# Mutating a nanobody against a bacterial four helix bundle protein

The target was a four helix bundle protein from bacteria.

Target sequence: MKENVIKGKSFEFAVRIINLYKYLNTNKKELILSKQILRSGTSIGANVEEAIAGQSKKDFVAKLSISLKEAKETHYWLRLLSRCEYIDEQMFNSIINDCDEIIVILTRILQTSRKNGN

Starting nanobody, numbered sequentially rather than by an antibody scheme: QVQLVESGGGLVQPGGSLRLSCVASGFTFSSVFYYRIGWFRQAPGKEREGLSLIYGGFSGTTSYSDSVKGRFTISRDNAKNTVYLQMNSLKPEDTAVYYCVATLYISGREYYYWGQGTQVTVSS

Predicted complex (target, then binder):
Amino acid sequence: MKENVIKGKSFEFAVRIINLYKYLNTNKKELILSKQILRSGTSIGANVEEAIAGQSKKDFVAKLSISLKEAKETHYWLRLLSRCEYIDEQMFNSIINDCDEIIVILTRILQTSRKNGN
Amino acid sequence: QVQLVESGGGLVQPGGSLRLSCVASGFTFSSVFYYRIGWFRQAPGKEREGLSLIYGGFSGTTSYSDSVKGRFTISRDNAKNTVYLQMNSLKPEDTAVYYCVATLYISGREYYYWGQGTQVTVSS
């Protein structure tokens, strides 16, 4: 159940990040940071998919840990985009709230997986 | 083409409740970078007043104007592409035409849409 939730949300978040990338390119002519957030924001779900496809608990934890790191990196890029006024406060709050929810879910799954390890 | 269709207006006594619906078509909430959708109203002889908004994303951040905070609740059903306004403890001063309003950011462009409006009348 938790894996189904993170799989769906990370996919939806990736679509959102792709559309943010298009906005930054077209409306703001921002072509550098937009590529960075595109990579990190779409990698969250890619690593979730790899974690779910893995055959061992160790592989699952390793891949999901990468997903969490990518989510935290994406969080950093969003804060920069907001501070440098590439996205306004309402846009920022909407996206960062989704990013924060993903971070919370990934953290909970990893905590559970590590407690049940060994 | 994007359309917003309101329903659920009508006549209600003071202290009563009413639920408005706004069915959106021509887009899905998950297909846009950012959106705001919610409710405005306009009473006779008065300017339009923003009431409540839902901001995009699955976290569903909401806002309310001070005039309705605590009495009105905005919600959405992504499966039905619908936004609701639950109005409780209605007062005669809530009498107005209520509009569903959306701002969509599609492919780097900002688009604004208004529904046709639904009349709410609060009277004895």

Every structure and binding effect described here was computed, not measured.

## G56P

The first candidate put proline at binder Gly56 in CDR2, whose backbone hydrogen bonded to target Ser94. The variant was predicted to be a stronger binder than the starting design and became the reference, the best design so far, on which further mutations were made.

Pro56 rested against target Arg16 in place of the Ser94 bond. Elsewhere, binder Ser30 gained a backbone hydrogen bond to target Asn19, while binder Tyr55 and Thr61 lost their contacts with target Gln90 and Asn97, respectively. Proline restricts the backbone, so it may have helped by stiffening the loop as well as adding surface.

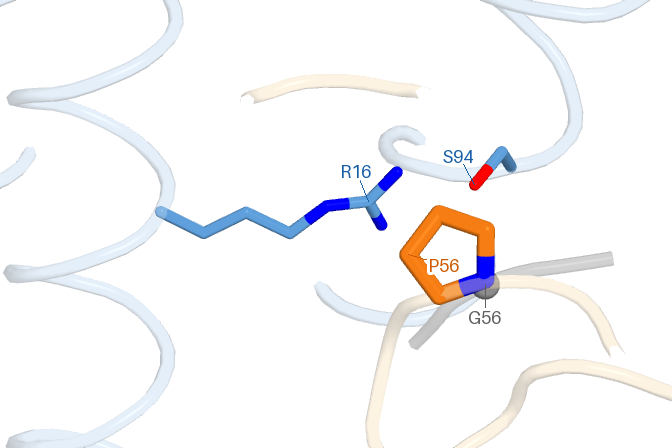
G56P beside target Arg16 and Ser94, with the old side chain gray, the new one orange and target residues blue. The close-ups each come from a single predicted structure, whose polar contacts are dashed; only those that persist from model to model count as bonds in the text.

## P56L

Leucine replaced binder Pro56, which lay against target Arg16. With this variant, interaction with the target was predicted to be disfavoured, so proline stayed.

Leu56 still reached Arg16 and also made a backbone hydrogen bond to target Ser94. The contacts therefore did not explain the loss, which suggested that proline's hold on the backbone mattered more than simply touching Arg16.

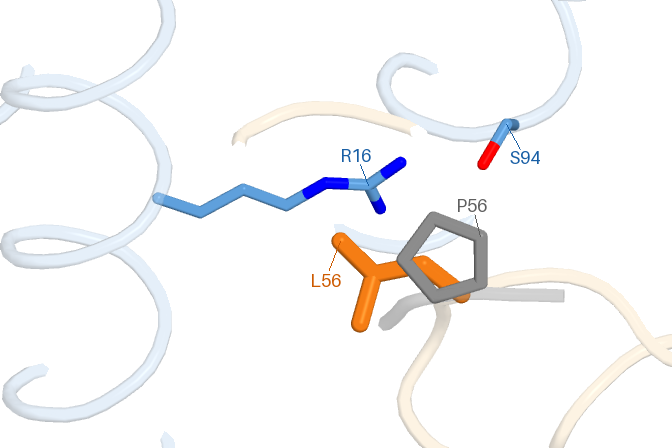
P56L with target Arg16 and Ser94.

## S107V

Binder Ser107 in CDR3, which made a backbone hydrogen bond to target Asn27, became valine. By prediction, this left the binder neither tighter nor looser than the reference, and it was not kept.

Val107 only grazed target Thr26 and Asn27, while binder Phe33 picked up contact with target Ile87. Either the changes offset each other or the hydrogen bond was worth little.

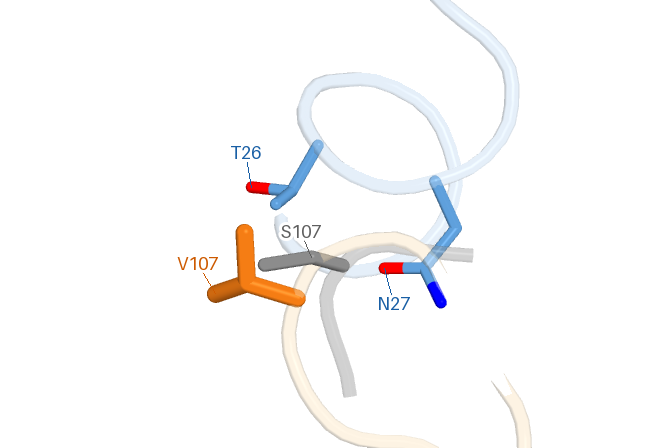
S107V near target Thr26 and Asn27, with the old binder superimposed on the new pose.

## F33Q

Glutamine replaced binder Phe33 in CDR1. The phenyl ring sat among target Asn19, Leu20, Tyr23, Met91 and Ile95, and the backbone hydrogen bonded to target Arg16. According to the model, F33Q likely diminished binding severely, and it was discarded.

No reliable bound structure emerged, so new contacts could not be read. A polar amide was probably a poor substitute for a ring in this largely hydrophobic pocket.

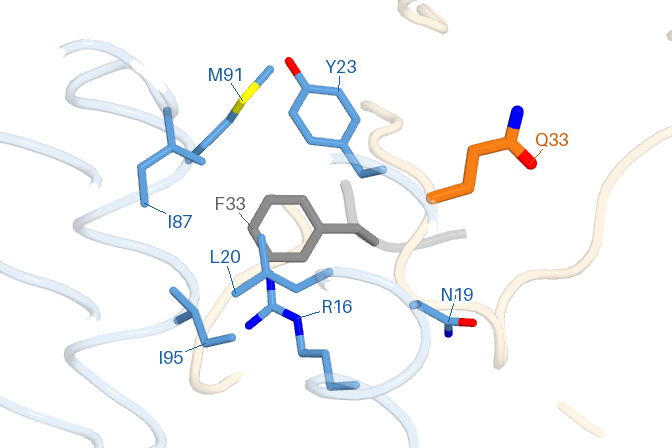
F33Q overlaid on the earlier pose, with target Arg16, Asn19, Leu20, Tyr23, Ile87, Met91 and Ile95.

## S31G

This candidate removed the side chain of binder Ser31, a CDR1 residue that just brushed target Asn19. The variant was no different from the reference in computed binding, and serine was retained.

Gly31 made the same marginal contact, suggesting that the hydroxyl had contributed little.

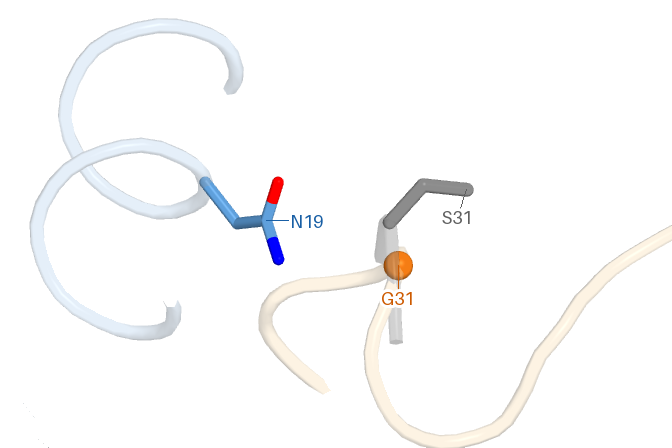
S31G next to target Asn19.

## P56Y

Binder Pro56, in contact with target Arg16, was changed to tyrosine. Interaction with the target was expected to be less favourable, and the reference stood.

Like leucine, Tyr56 leaned on Arg16 and made a backbone hydrogen bond to target Ser94. Aromatic rings can pair well with arginine, but any such benefit apparently failed to make up for losing proline's rigidity.

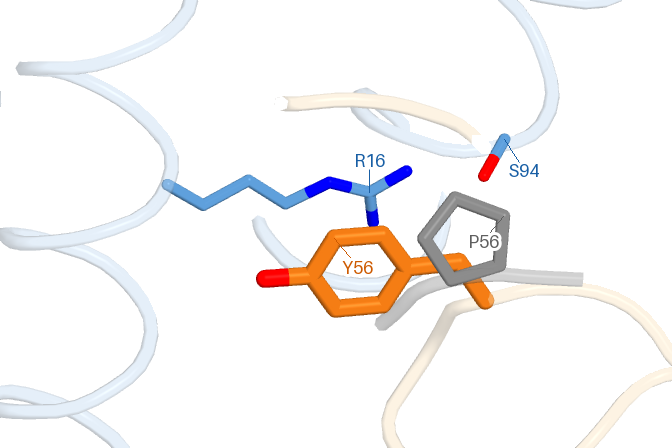
P56Y with target Arg16 and Ser94.

## Y34S

Serine replaced binder Tyr34 in CDR1, which lay across target Gln90, Met91 and Ser94. The prediction was a looser binder than the reference, so tyrosine stayed.

Ser34 reached only Met91. The Ser30 and Pro56 contacts gained with G56P also disappeared, while binder Tyr55 and Thr61 re-engaged target Gln90 and Asn97. The large ring probably both covered the target helix and helped set how the nanobody sat.

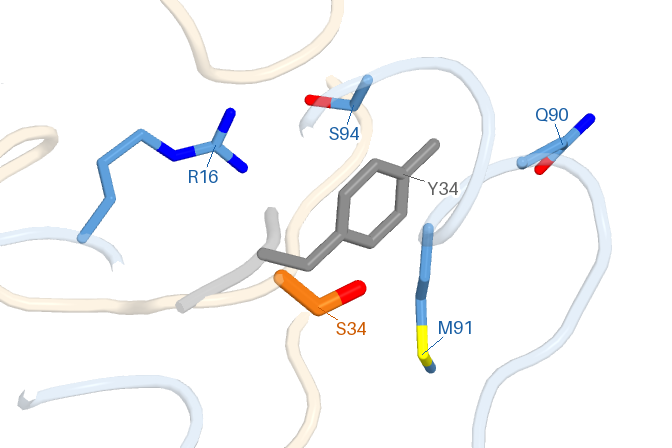
Y34S with target Arg16, Gln90, Met91 and Ser94.

## Y111K

Binder Tyr111 in CDR3, which had no consistent contact with the target, became lysine. From what the model said, this likely weakened binding greatly, and it was dropped.

The variant could not be placed on the target with confidence, and direct contacts offered no explanation. One possibility was that Tyr111 supported the binding loops from within the nanobody, a job that a flexible, charged side chain would do poorly.

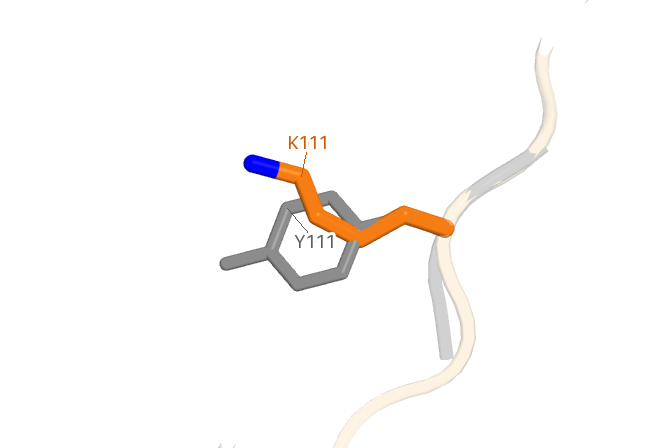
Y111K overlaid on the earlier pose, with no target residue near enough to draw.

## V32L

Binder Val32 in CDR1, in glancing contact with target Asn19, was lengthened to leucine. The variant was predicted to bind about as well as the reference and was not adopted.

Leu32 likewise only skimmed Asn19, so the extra carbon seemed to find nothing useful to fill.

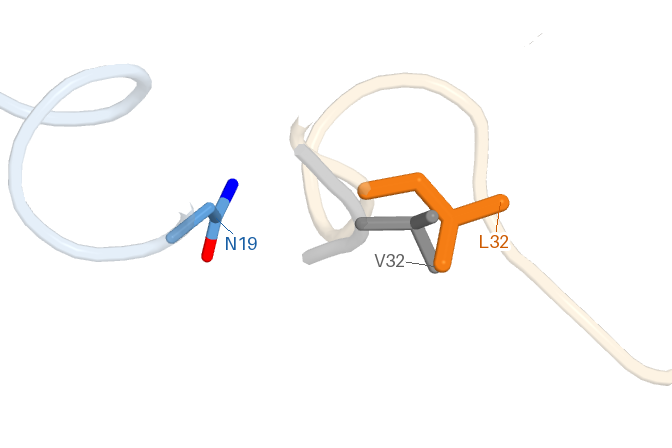
V32L next to target Asn19.

## P56R

Arginine took the place of binder Pro56, beside target Arg16. With this variant, the modelled interaction was strongly disfavoured, and proline remained.

The complex was too uncertain to assign contacts. Arginine gave up the backbone constraint, as leucine and tyrosine had, and also brought a positive charge close to Arg16. Repulsion could account for its larger penalty.

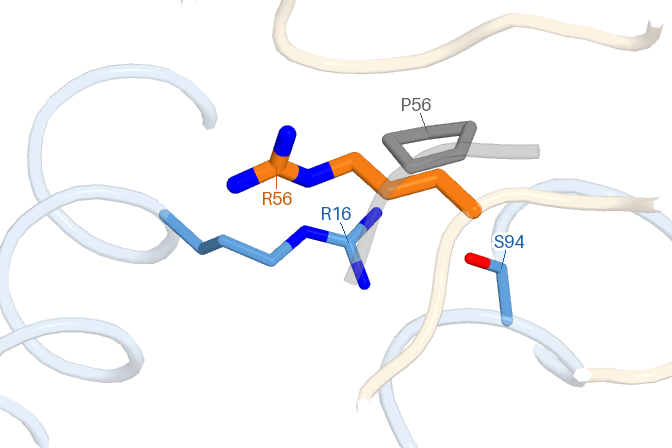
P56R with target Arg16 and Ser94.

## F33E

Glutamate replaced binder Phe33 in the pocket formed by target Asn19, Leu20, Tyr23, Met91 and Ile95. This was predicted to make a far looser binder than the reference, and it was rejected.

As with glutamine, there was no dependable binding geometry. Burying a carboxylate among nonpolar side chains means stripping away its water, a cost that probably added to the loss of the ring.

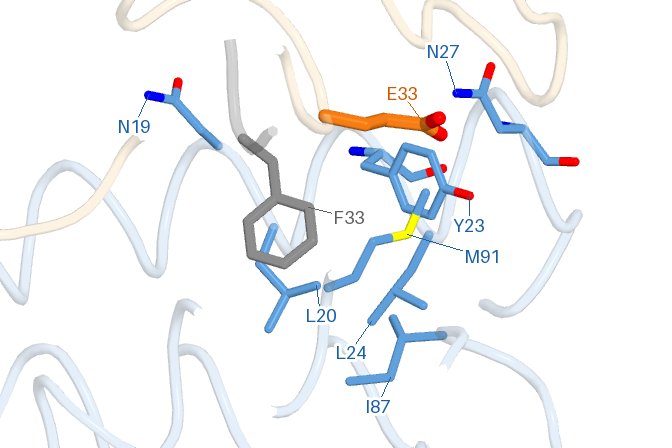
F33E overlaid on the earlier pose, with target Asn19, Leu20, Tyr23, Leu24, Asn27, Ile87 and Met91.

## S59D

Binder Ser59 in CDR2 became aspartate. The serine nestled against target Asn97 and hydrogen bonded to that residue's backbone, while its own backbone bonded to target Asp98. The model indicated that S59D likely diminished binding sharply, so serine stayed.

No trustworthy complex was obtained. With target Asp98 and Glu101 nearby, the likeliest cause was an added negative charge facing an already acidic patch.

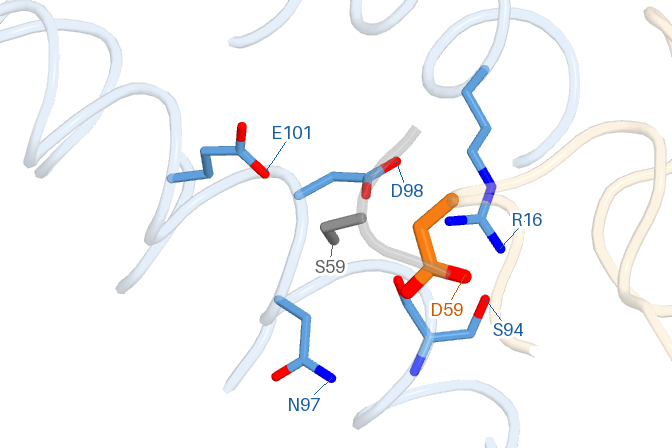
S59D overlaid on the earlier pose, with target Arg16, Ser94, Asn97, Asp98 and Glu101.

## F33W

Tryptophan replaced binder Phe33, whose ring was surrounded by target Asn19, Leu20, Tyr23, Met91 and Ile95. The variant was computed to be a stronger binder and became the reference, now carrying F33W/G56P.

Trp33 kept all those contacts and the backbone hydrogen bond to target Arg16, and it also reached target Ile87. The larger indole probably filled the pocket more completely while remaining flat and mostly nonpolar.

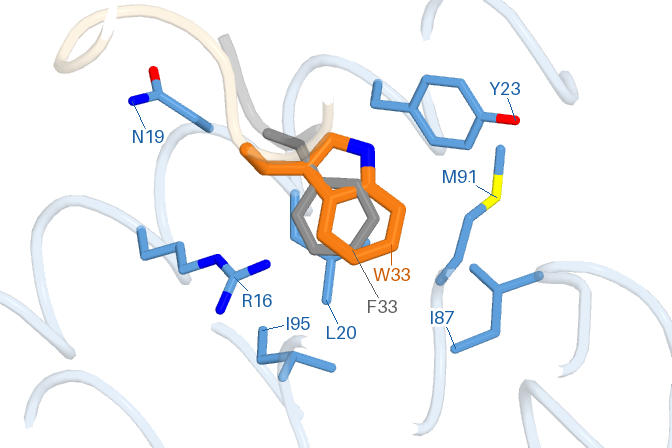
F33W with target Arg16, Asn19, Leu20, Tyr23, Ile87, Met91 and Ile95.

## E110R

This mutation reversed the charge of binder Glu110, a CDR3 residue with no lasting target contact. Interaction with the target was predicted to be essentially unaffected, and glutamate was retained.

Arg110 found no steady partner either. Binder Thr61 regained its hydrogen bond to target Asn97, without evident benefit. The charge was probably too far from the interface to matter.

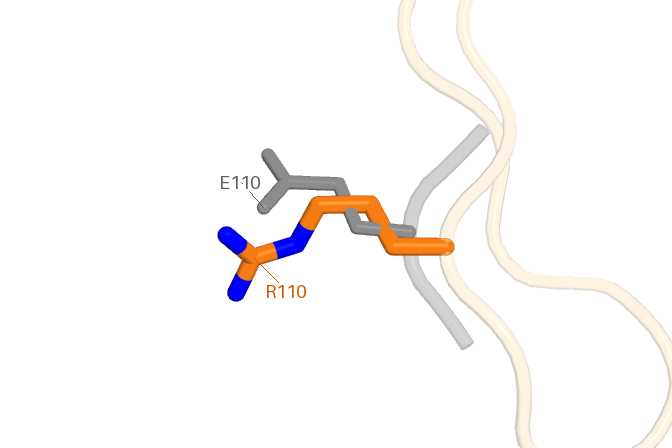
E110R, with no target residue near enough to draw.

## W33I

Isoleucine replaced binder Trp33, which contacted target Asn19, Leu20, Tyr23, Ile87, Met91 and Ile95 and bonded through its backbone to Arg16. The expected result was a much looser binder than the reference, so tryptophan stayed.

The model gave no convincing bound arrangement. Hydrophobicity alone thus seemed insufficient here: a short, branched side chain probably could not span the pocket as phenylalanine and tryptophan did.

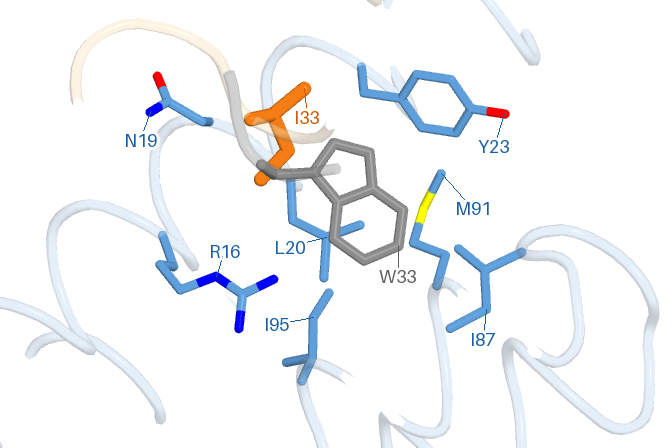
W33I with target Arg16, Asn19, Leu20, Tyr23, Ile87, Met91 and Ile95.

## I106G

Binder Ile106 in CDR3, which lightly touched target Asn27, became glycine. According to the model, I106G likely enhanced binding, and the reference became F33W/G56P/I106G.

Gly106 had the same faint contact with Asn27, so the contacts did not explain the gain. Removing a bulky, branched side chain may have relieved strain or let the loop settle into a more suitable shape.

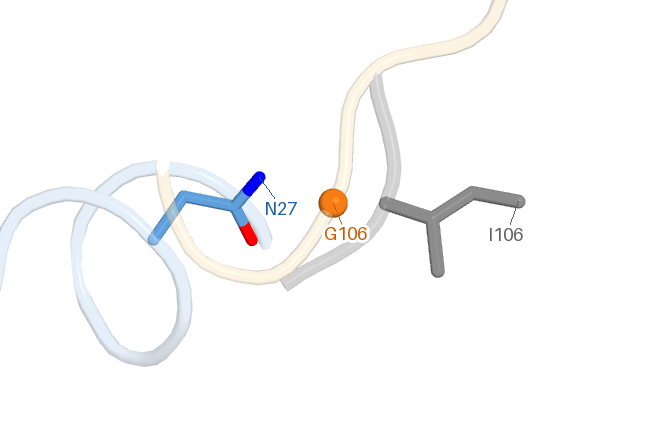
I106G next to target Asn27.

## S107D

Aspartate replaced binder Ser107, which in this reference only grazed target Asn27. The variant was about equal to the reference in predicted binding and was not carried forward.

Asp107 stayed at the fringe of Asn27. Together with the valine result, this suggested a tolerant position, where a negative charge could remain in water.

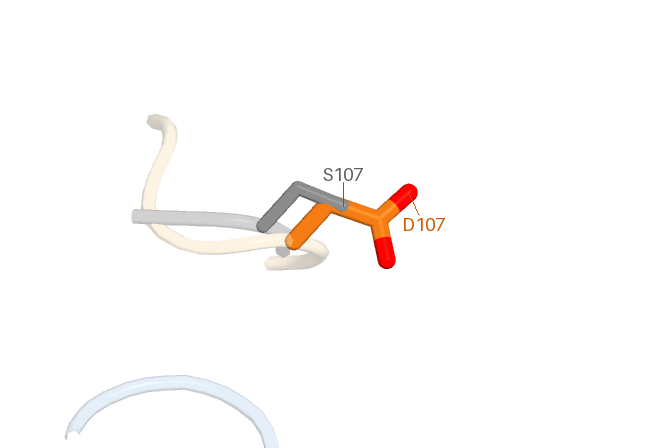
S107D, with no target residue near enough to draw.

## F58H

Histidine replaced binder Phe58 in CDR2, which rested on target Lys9, Asp98, Glu101 and Ile102 and made a backbone hydrogen bond to Asp98. Interaction with the target was predicted to be disfavoured, and phenylalanine stayed.

His58 kept the backbone bond, but its side chain lay against only Lys9. Binder Arg36 lost its hydrogen bond to target Gln90, while binder Gly108 gained a backbone bond to target Asn27. Despite the surrounding charges, this site seemed to prefer a nonpolar ring covering Ile102 and the carbon portions of its neighbours.

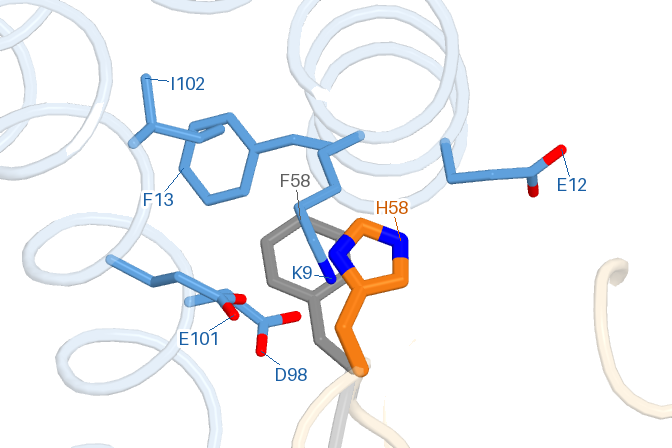
F58H with target Lys9, Glu12, Phe13, Asp98, Glu101 and Ile102.

## The final design: F33W/G56P/I106G

The best design overall was F33W/G56P/I106G. It was predicted to bind far better than the starting nanobody, although confidence in its modelled interface was only moderate.

Final sequence: QVQLVESGGGLVQPGGSLRLSCVASGFTFSSVWYYRIGWFRQAPGKEREGLSLIYPGFSGTTSYSDSVKGRFTISRDNAKNTVYLQMNSLKPEDTAVYYCVATLYGSGREYYYWGQGTQVTVSS

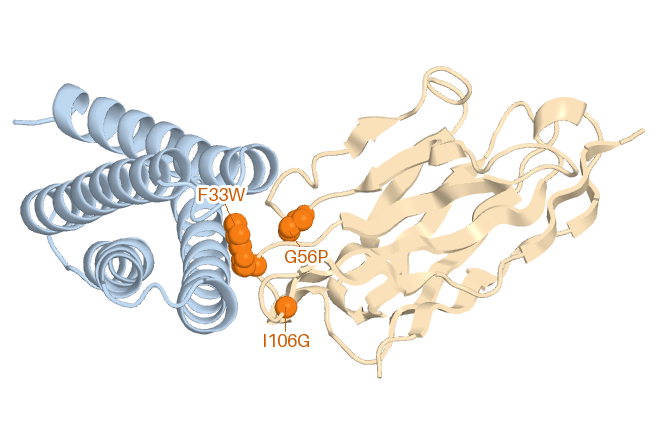
The final complex, with the target pale blue, the binder pale orange and the F33W/G56P/I106G side chains as orange spheres.

## What this target wanted from a binder

The predictions favoured an interface carried by aromatic residues in CDR1 and CDR2. Binder position 33 needed a broad ring for the pocket around target Leu20, Tyr23, Met91 and Ile95, with tryptophan ahead of phenylalanine. Binder Tyr34 covered target Gln90, Met91 and Ser94, and binder Phe58 covered the patch around target Ile102.

Proline was the best residue tried at binder position 56, and in the final model it combined contact with target Arg16 and a backbone bond to target Ser94. Binder Ser30, Arg36 and Tyr105 touched target Asn19, Gln90 and Met91, respectively, but were never mutated, so their importance remained untested. Glycine was preferred to isoleucine at binder position 106, while the mutations tried at 31, 32, 107 and 110 made little difference.

The predictions argued most strongly against glutamine, glutamate or isoleucine at binder position 33, arginine at 56 beside target Arg16, aspartate at 59 beside target Asp98, and lysine at 111, even though Tyr111 had no steady target contact. They also disfavoured leucine or tyrosine at 56, and smaller, more polar replacements for the rings at 34 and 58.